# Reshaping a nanobody against a Dyella antitoxin domain

A glutamate sits in a loop among helices, presenting its negative charge at a site that mixes acidic and hydrophobic side chains. It belongs to our target, the antitoxin Xre/MbcA/ParS-like toxin-binding domain-containing protein from Dyella.

Target sequence: MYPTLPPSESASVSEVLHRIADSAHRFLKGIRNLSDQQLIHAARDSAADIQLQPQAAEDVRRLGLILDEIQRAQSRLSNDNAIKAAKARSDKIKQELVASGEVLVSKDFAELAGISRQAVHKGLQAGTYFALQPGGRELYYPAFLADKELRALGLTDALNILADETPWNKWLFFTTQLGSLAGRTPLQALRDRAKEPVLTAARAYRER

Starting nanobody (VHH): EVQLVESGGGLVQAGGSLRLSCVASGITYSRPNMAWYRQPPGNERDWVATIKFSKLNYADSVKGRFTVSRDNAKNTLYLQMNSLEPEDTATYYCWDTVSRIWGQGTLVTVSS

The two are predicted to dock like this:
Amino acid sequence: MYPTLPPSESASVSEVLHRIADSAHRFLKGIRNLSDQQLIHAARDSAADIQLQPQAAEDVRRLGLILDEIQRAQSRLSNDNAIKAAKARSDKIKQELVASGEVLVSKDFAELAGISRQAVHKGLQAGTYFALQPGGRELYYPAFLADKELRALGLTDALNILADETPWNKWLFFTTQLGSLAGRTPLQALRDRAKEPVLTAARAYRER
Amino acid sequence: EVQLVESGGGLVQAGGSLRLSCVASGITYSRPNMAWYRQPPGNERDWVATIKFSKLNYADSVKGRFTVSRDNAKNTLYLQMNSLEPEDTATYYCWDTVSRIWGQGTLVTVSS
Repeated sequence: MYPTLPPSESASVSEVLHRIADSAHRFLKGIRNLSDQQLIHAARDSAADIQLQPQAAEDVRRLGLILDEIQRAQSRLSNDNAIKAAKARSDKIKQELVASGEVLVSKDFAELAGISRQAVHKGLQAGTYFALQPGGRELYYPAFLADKELRALGLTDALNILADETPWNKWLFFTTQLGSLAGRTPLQALRDRAKEPVLTAARAYRER
Repeated sequence: EVQLVESGGGLVQAGGSLRLSCVASGITYSRPNMAWYRQPPGNERDWVATIKFSKLNYADSVKGRFTVSRDNAKNTLYLQMNSLEPEDTATYYCWDTVSRIWGQGTLVTVSS
């Protein structure tokens, strides 16, 4: 990667390069108040803008190339860590939905809703219900689908608007607080009898 | 209209016990699917325990220390909390999973 550097110092070559890049990054950011991408572009092009001597212009170009390389490496590492962290949070949330009873296997949902398991299956096929797979192959039904009052208040109409959304996107729509609903979830807004704002939000969600 | 009212919170020393109550009104309860949640100061609401018909589930952090029970005659859900620790300090909420209605909450403070 780089030529031999004296190892007698207390830091590896990689550590030295990271310190140099961090110092240059802080310096440029402190002076220009720029984003990381803008700082990389500024360092690469600064020789033309600053009217440096030819030798200094080459050194600035080299610094720009080093900063660009480090930004790309940092972006790759940060993206991988963010993906792993997001997956872990998602898995934990899904496990809690099952444990808390917010989503129910077909047998328990049928008992809660006061219908047969056959009627649950027919509702799933017709799009009256939707089911999630929090893990494994088992289907789990949101408990709020058993609330017949919510159906009369507009839940069915919202589900029809969202018919082509994935089950998890349907779940997220109904359970996420929305600014367009004054910080309420669509389910809360339906219970407040705010059907038309919820249907408008569902259409906006579909068209995103 | 469904209403849930929690009570029984207060200040207790570590190692102590409290029993929380959640009285339900305006409902036709024949199939309880209810939960206890808690919100520590400055944090998100966390699931604590659920009663689904006759089945009980507990978060790992409270297993063996907390017990959920229900008195059908009084339409009351209970949370018995034993061996309380400062980390149990939170506002405790009753939750109906079907109607998705919260109670107002009851504050539990566990001092060291």

Each mutant is built on and compared with the template, the best design so far. All structures and effects described here come from models, and none has been checked by experiment. Mutations are always in the nanobody, and numbering runs sequentially along each chain instead of following an antibody scheme.

## 1. Ser99Glu

Ser99Glu brings a large predicted loss. In CDR3, the backbone of Ser99 hydrogen-bonds to target Arg191, whereas the mutant cannot be placed reliably. Glutamate has the same backbone, so the likelier problem is its charge, close to target Asp147 and Glu149.

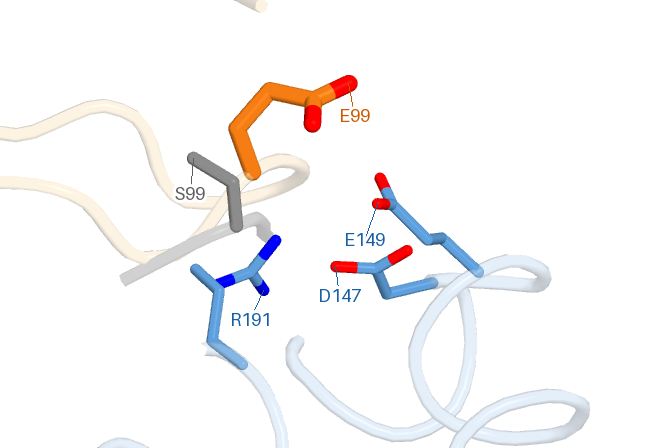
Ser99Glu overlaid on the template pose, with the old side chain gray, the new one orange, and target Asp147, Glu149 and Arg191 blue. Each close-up shows one of several predicted models, with close polar atoms joined by dashes; some don't hold up in repeat predictions, and the text doesn't count them.

## 2. Val98Leu

Val98Leu underperforms badly in silico. Val98, in CDR3, rests against target Leu112 and Asp147, and with leucine no dependable complex emerges. Both side chains are hydrophobic, which suggests a problem of size or shape.

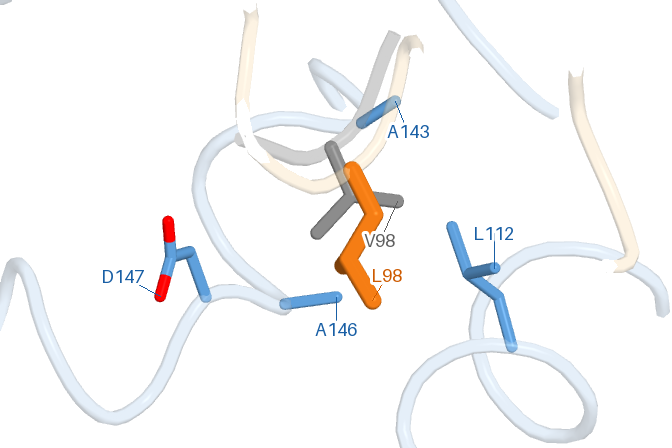
Val98Leu on the template pose, with target Leu112, Ala143, Ala146 and Asp147.

## 3. Thr97Ile

A steep predicted loss follows from Thr97Ile. This CDR3 threonine only grazes target Ser100, Gly101, Ala143 and Phe144, yet isoleucine leaves the binding mode uncertain. Such light contacts do not explain the size of the effect.

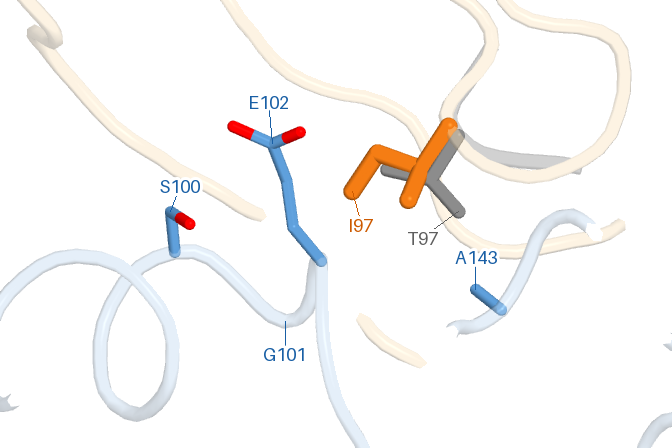
Thr97Ile beside target Ser100, Gly101, Glu102 and Ala143.

## 4. Arg100Phe

Arg100Phe falls far behind the template in silico. Arg100 of CDR3 forms a salt bridge with Glu102, the target's loop glutamate, and lies against target Phe144 and Leu187. The mutant has no convincing placement. Phenylalanine might suit the hydrophobic neighbours, but it cannot pair with the acid.

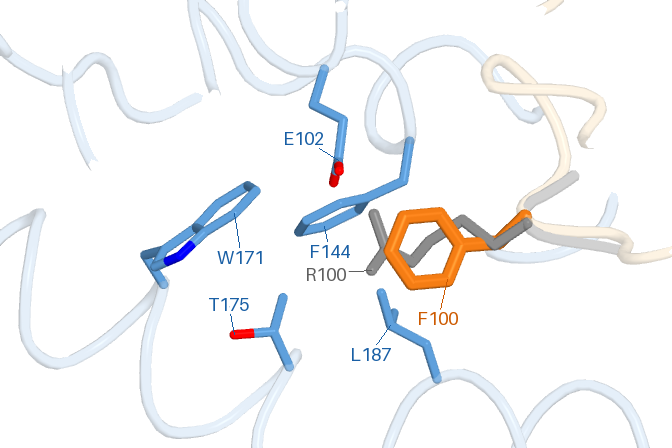
Arg100Phe on the template pose, with target Glu102, Phe144 and Leu187.

## 5. Arg31Tyr

Arg31Tyr gives a predicted loss. In CDR1, Arg31 leans on target Glu111 and hydrogen-bonds to its backbone, while tyrosine merely brushes Glu111 and Leu112. A rigid ring probably cannot follow the path of the flexible arginine.

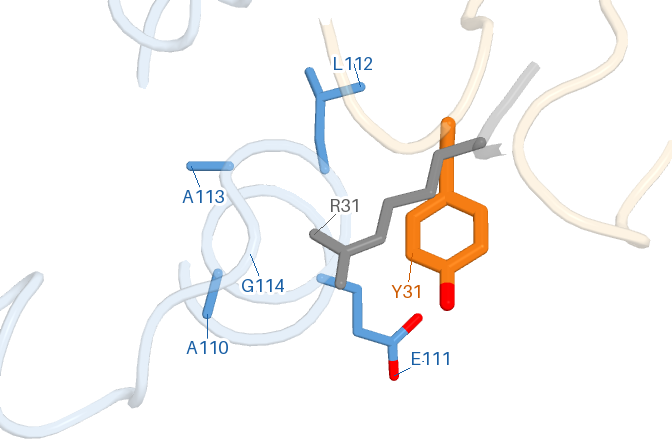
Arg31Tyr near target Glu111 and Leu112.

## 6. Phe53Leu

Phe53Leu outperforms the starting design in silico and becomes the template. The CDR2 phenylalanine contacts target Glu111 and Leu112; leucine keeps both and adds Asp108. The smaller, branched side chain seems to fit this helix more closely, a reminder that more bulk need not mean better packing.

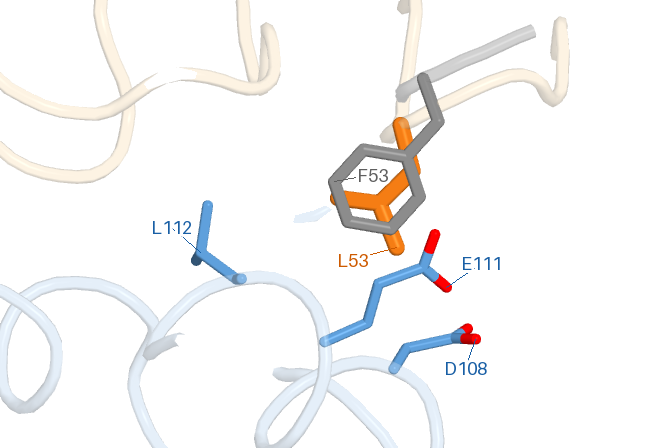
Phe53Leu with target Asp108, Glu111 and Leu112.

## 7. Val98Asn

With Val98Asn, the predicted loss is large. In this template, Val98 touches target Leu112, Ala143 and Asp147, and its backbone hydrogen-bonds to Arg191. The mutant's position on the target is unresolved. Asparagine is similar in size but polar, so it may give up hydrophobic contact without compensation.

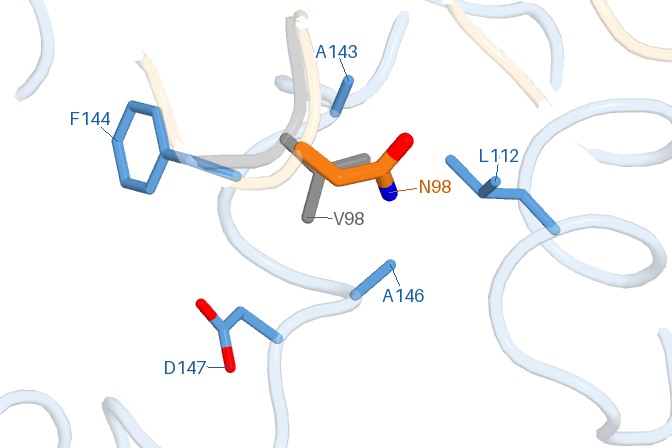
Val98Asn on the template pose, with target Leu112, Ala143 and Asp147.

## 8. Asn33Asp

Asn33Asp sharply underperforms in silico. Asn33 of CDR1 hydrogen-bonds to the backbone of target Gly101 and meets Leu112; aspartate yields no trustworthy complex. Although nearly identical in shape, it replaces a hydrogen-bond donor with a negative charge, and either change could be responsible.

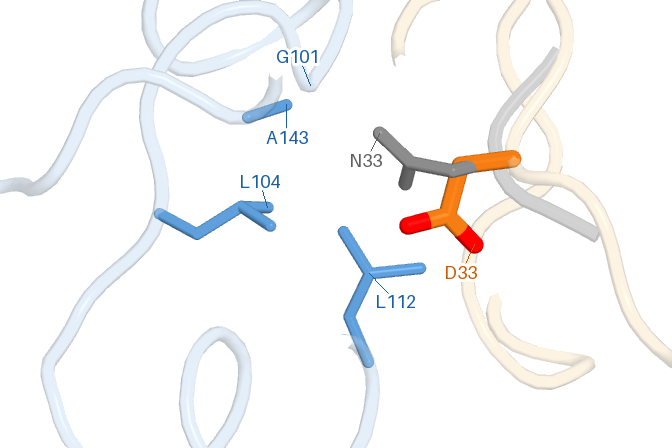
Asn33Asp on the template pose, with target Gly101, Leu104 and Leu112.

## 9. Ser99Arg

Ser99Arg delivers a large predicted gain and joins Phe53Leu in the template. Arginine keeps serine's backbone hydrogen bond to target Arg191. Elsewhere, nanobody Trp95 replaces framework Tyr37 as a hydrogen-bond partner of target Glu102. Position 99 acquires no new contact to explain the gain, though a positive charge near target Asp147 plausibly helps.

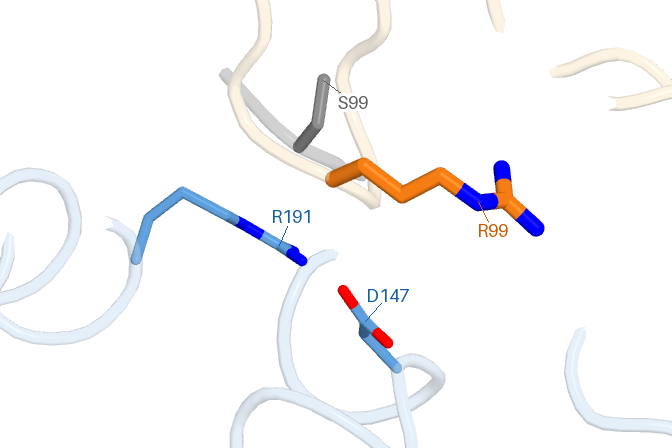
Ser99Arg beside target Asp147 and Arg191.

## 10. Leu53Arg

Leu53Arg produces a heavy predicted loss. Leucine's packing against target Asp108, Glu111 and Leu112 gives way to a salt bridge with Glu111, and nanobody Asn33 loses touch with target Leu112. Here an ion pair appears to be worth less than a close hydrophobic fit.

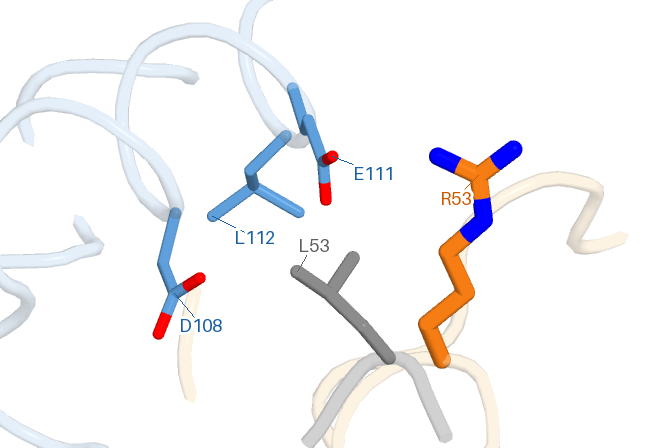
Leu53Arg with target Asp108, Glu111 and Leu112.

## 11. Val98Asn

Val98Asn outperforms the current template in silico and is carried forward. Valine contacts target Leu112, Ala143, Ala146 and Asp147. Asparagine retains only Ala143, but the neighbouring nanobody Arg99 gains a salt bridge with target Asp147.

The same mutation gives a large predicted loss in mutant 7, and the templates differ only by Ser99Arg. Giving up valine's packing probably pays off when arginine is there to reach the aspartate. A mutation can therefore deserve another try once its neighbour changes.

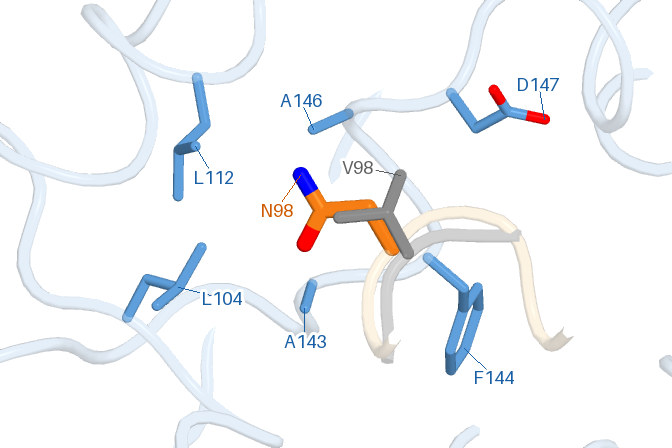
Val98Asn among target Leu112, Ala143, Ala146 and Asp147.

## 12. Arg31Phe

For Arg31Phe, a large loss is predicted. Arg31 now forms a salt bridge with target Glu111, and the mutant lacks a credible binding geometry. Together with the tyrosine result, this suggests that an aromatic ring is a poor substitute for arginine's reach and charge.

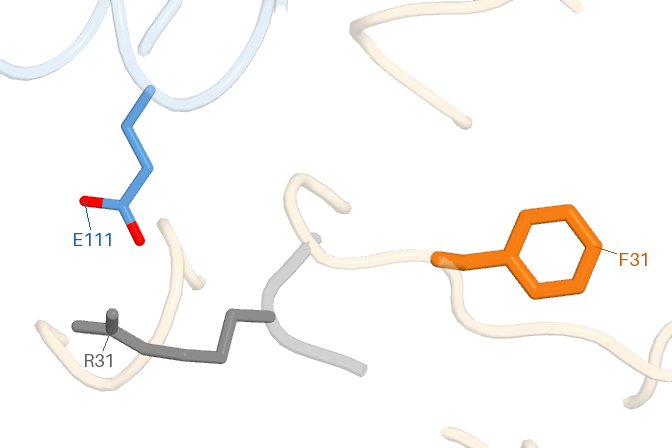
Arg31Phe on the template pose, with target Glu111.

## 13. Thr50Leu

Thr50Leu underperforms by a wide margin in silico. Thr50 of CDR2 sits against target Ser100 and hydrogen-bonds to its backbone. With leucine, the complex cannot be modelled with confidence, perhaps because the larger side chain crowds the target and has no hydroxyl to offer.

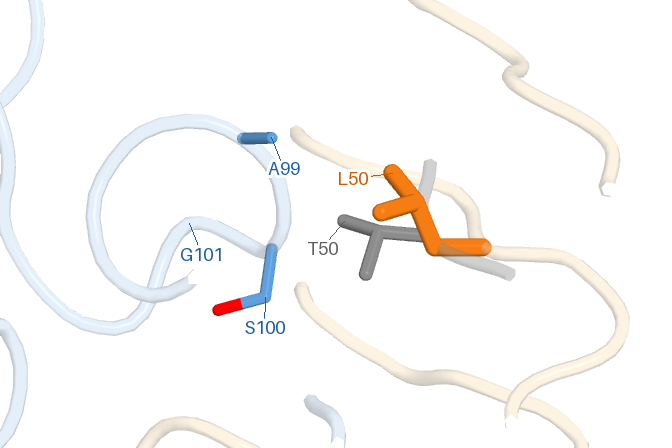
Thr50Leu on the template pose, with target Ala99, Ser100 and Gly101.

## 14. Leu53Asp

A large predicted loss accompanies Leu53Asp. Leucine nestles among target Asp108, Glu111 and Leu112, while the mutant finds no well-defined orientation. Aspartate would remove hydrophobic surface and probably be repelled by the acidic neighbours.

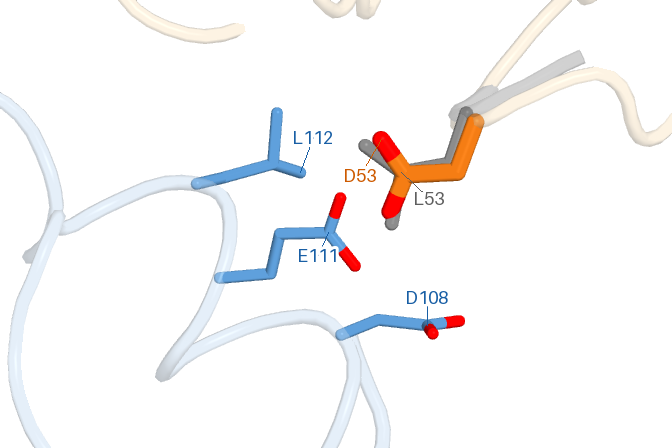
Leu53Asp on the template pose, with target Asp108, Glu111 and Leu112.

## 15. Arg99His

In silico, Arg99His greatly underperforms. Arg99 supplies the salt bridge to target Asp147 and the backbone hydrogen bond to Arg191; the mutant's contacts are too uncertain to read. Histidine is shorter and mostly neutral, so it is unlikely to sustain the ion pair.

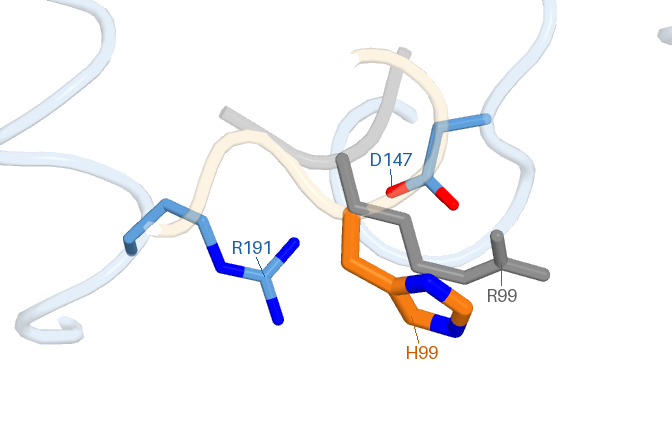
Arg99His on the template pose, with target Asp147 and Arg191.

## 16. Arg100Met

Arg100Met leads to a severe predicted loss. Methionine could mimic arginine's nonpolar contact with target Phe144 and Leu187, but not its salt bridge to Glu102, and no reliable arrangement results. As with phenylalanine, the missing charge is the likely cause.

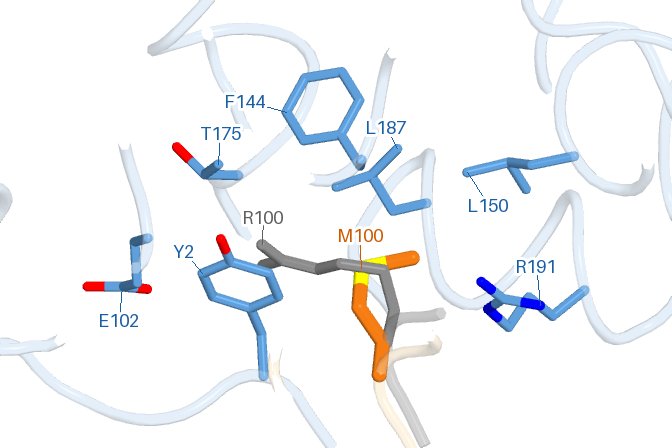
Arg100Met with target Glu102, Phe144 and Leu187.

## 17. Asn33Val

Asn33Val strongly underperforms in silico. Valine keeps asparagine's contact with target Leu112 but loses the hydrogen bond to the Gly101 backbone. Nanobody Asn98 gains contact with that leucine, while nanobody Leu53 loses it. Neither valine nor aspartate has a side-chain donor, which points to the amide as the useful feature.

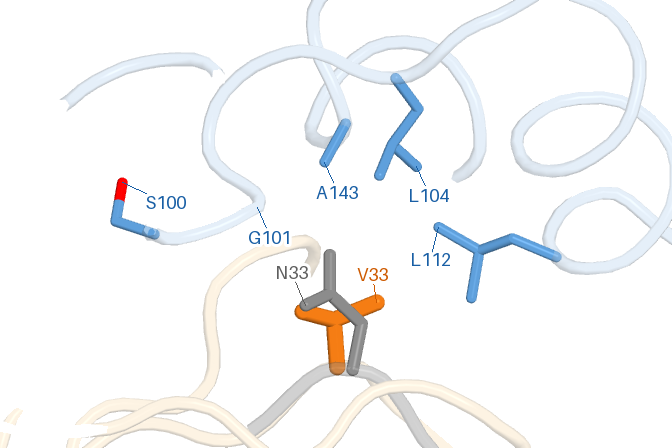
Asn33Val near target Gly101, Leu104 and Leu112.

## The resulting design

The best design is mutant 11, which carries Phe53Leu/Val98Asn/Ser99Arg. It far outperforms the starting nanobody in silico, and its interface is predicted with confidence.

Final sequence: EVQLVESGGGLVQAGGSLRLSCVASGITYSRPNMAWYRQPPGNERDWVATIKLSKLNYADSVKGRFTVSRDNAKNTLYLQMNSLEPEDTATYYCWDTNRRIWGQGTLVTVSS

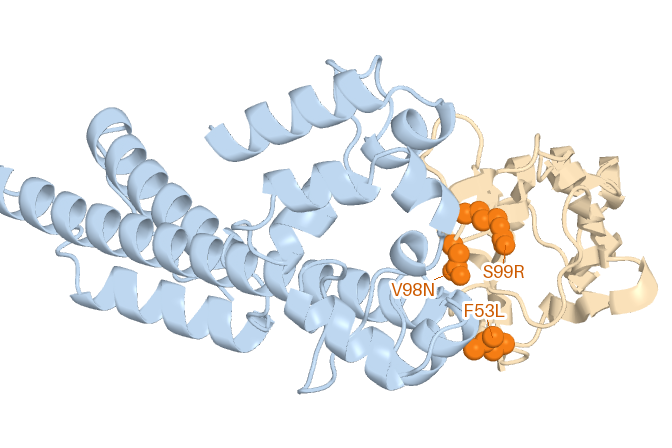
The final complex, with the target pale blue, the nanobody pale orange and the side chains of Phe53Leu/Val98Asn/Ser99Arg as orange spheres.

## What this target wants from a binder

The predictions favor long, positive side chains facing the target's acids. Nanobody Arg31 pairs with target Glu111, Lys52 with Asp108, Arg99 with Asp147, and Arg100 with Glu102, although no mutant tests Lys52. Position 53 is the exception: despite its acidic neighbours, leucine is preferred to arginine, as well as to phenylalanine and aspartate.

The models also favor small polar residues, Asn33 and Thr50, where the nanobody hydrogen-bonds to the target backbone at Gly101 and Ser100. Threonine is preferred to isoleucine at 97, and asparagine beats valine at 98 with arginine at 99, but not with serine there.

They argue against acidic residues at nanobody positions 33, 53 and 99, aromatic rings at 31, and larger aliphatic side chains at 50, 97 and 98. They likewise disfavor trading a salt-bridging arginine for a neutral residue.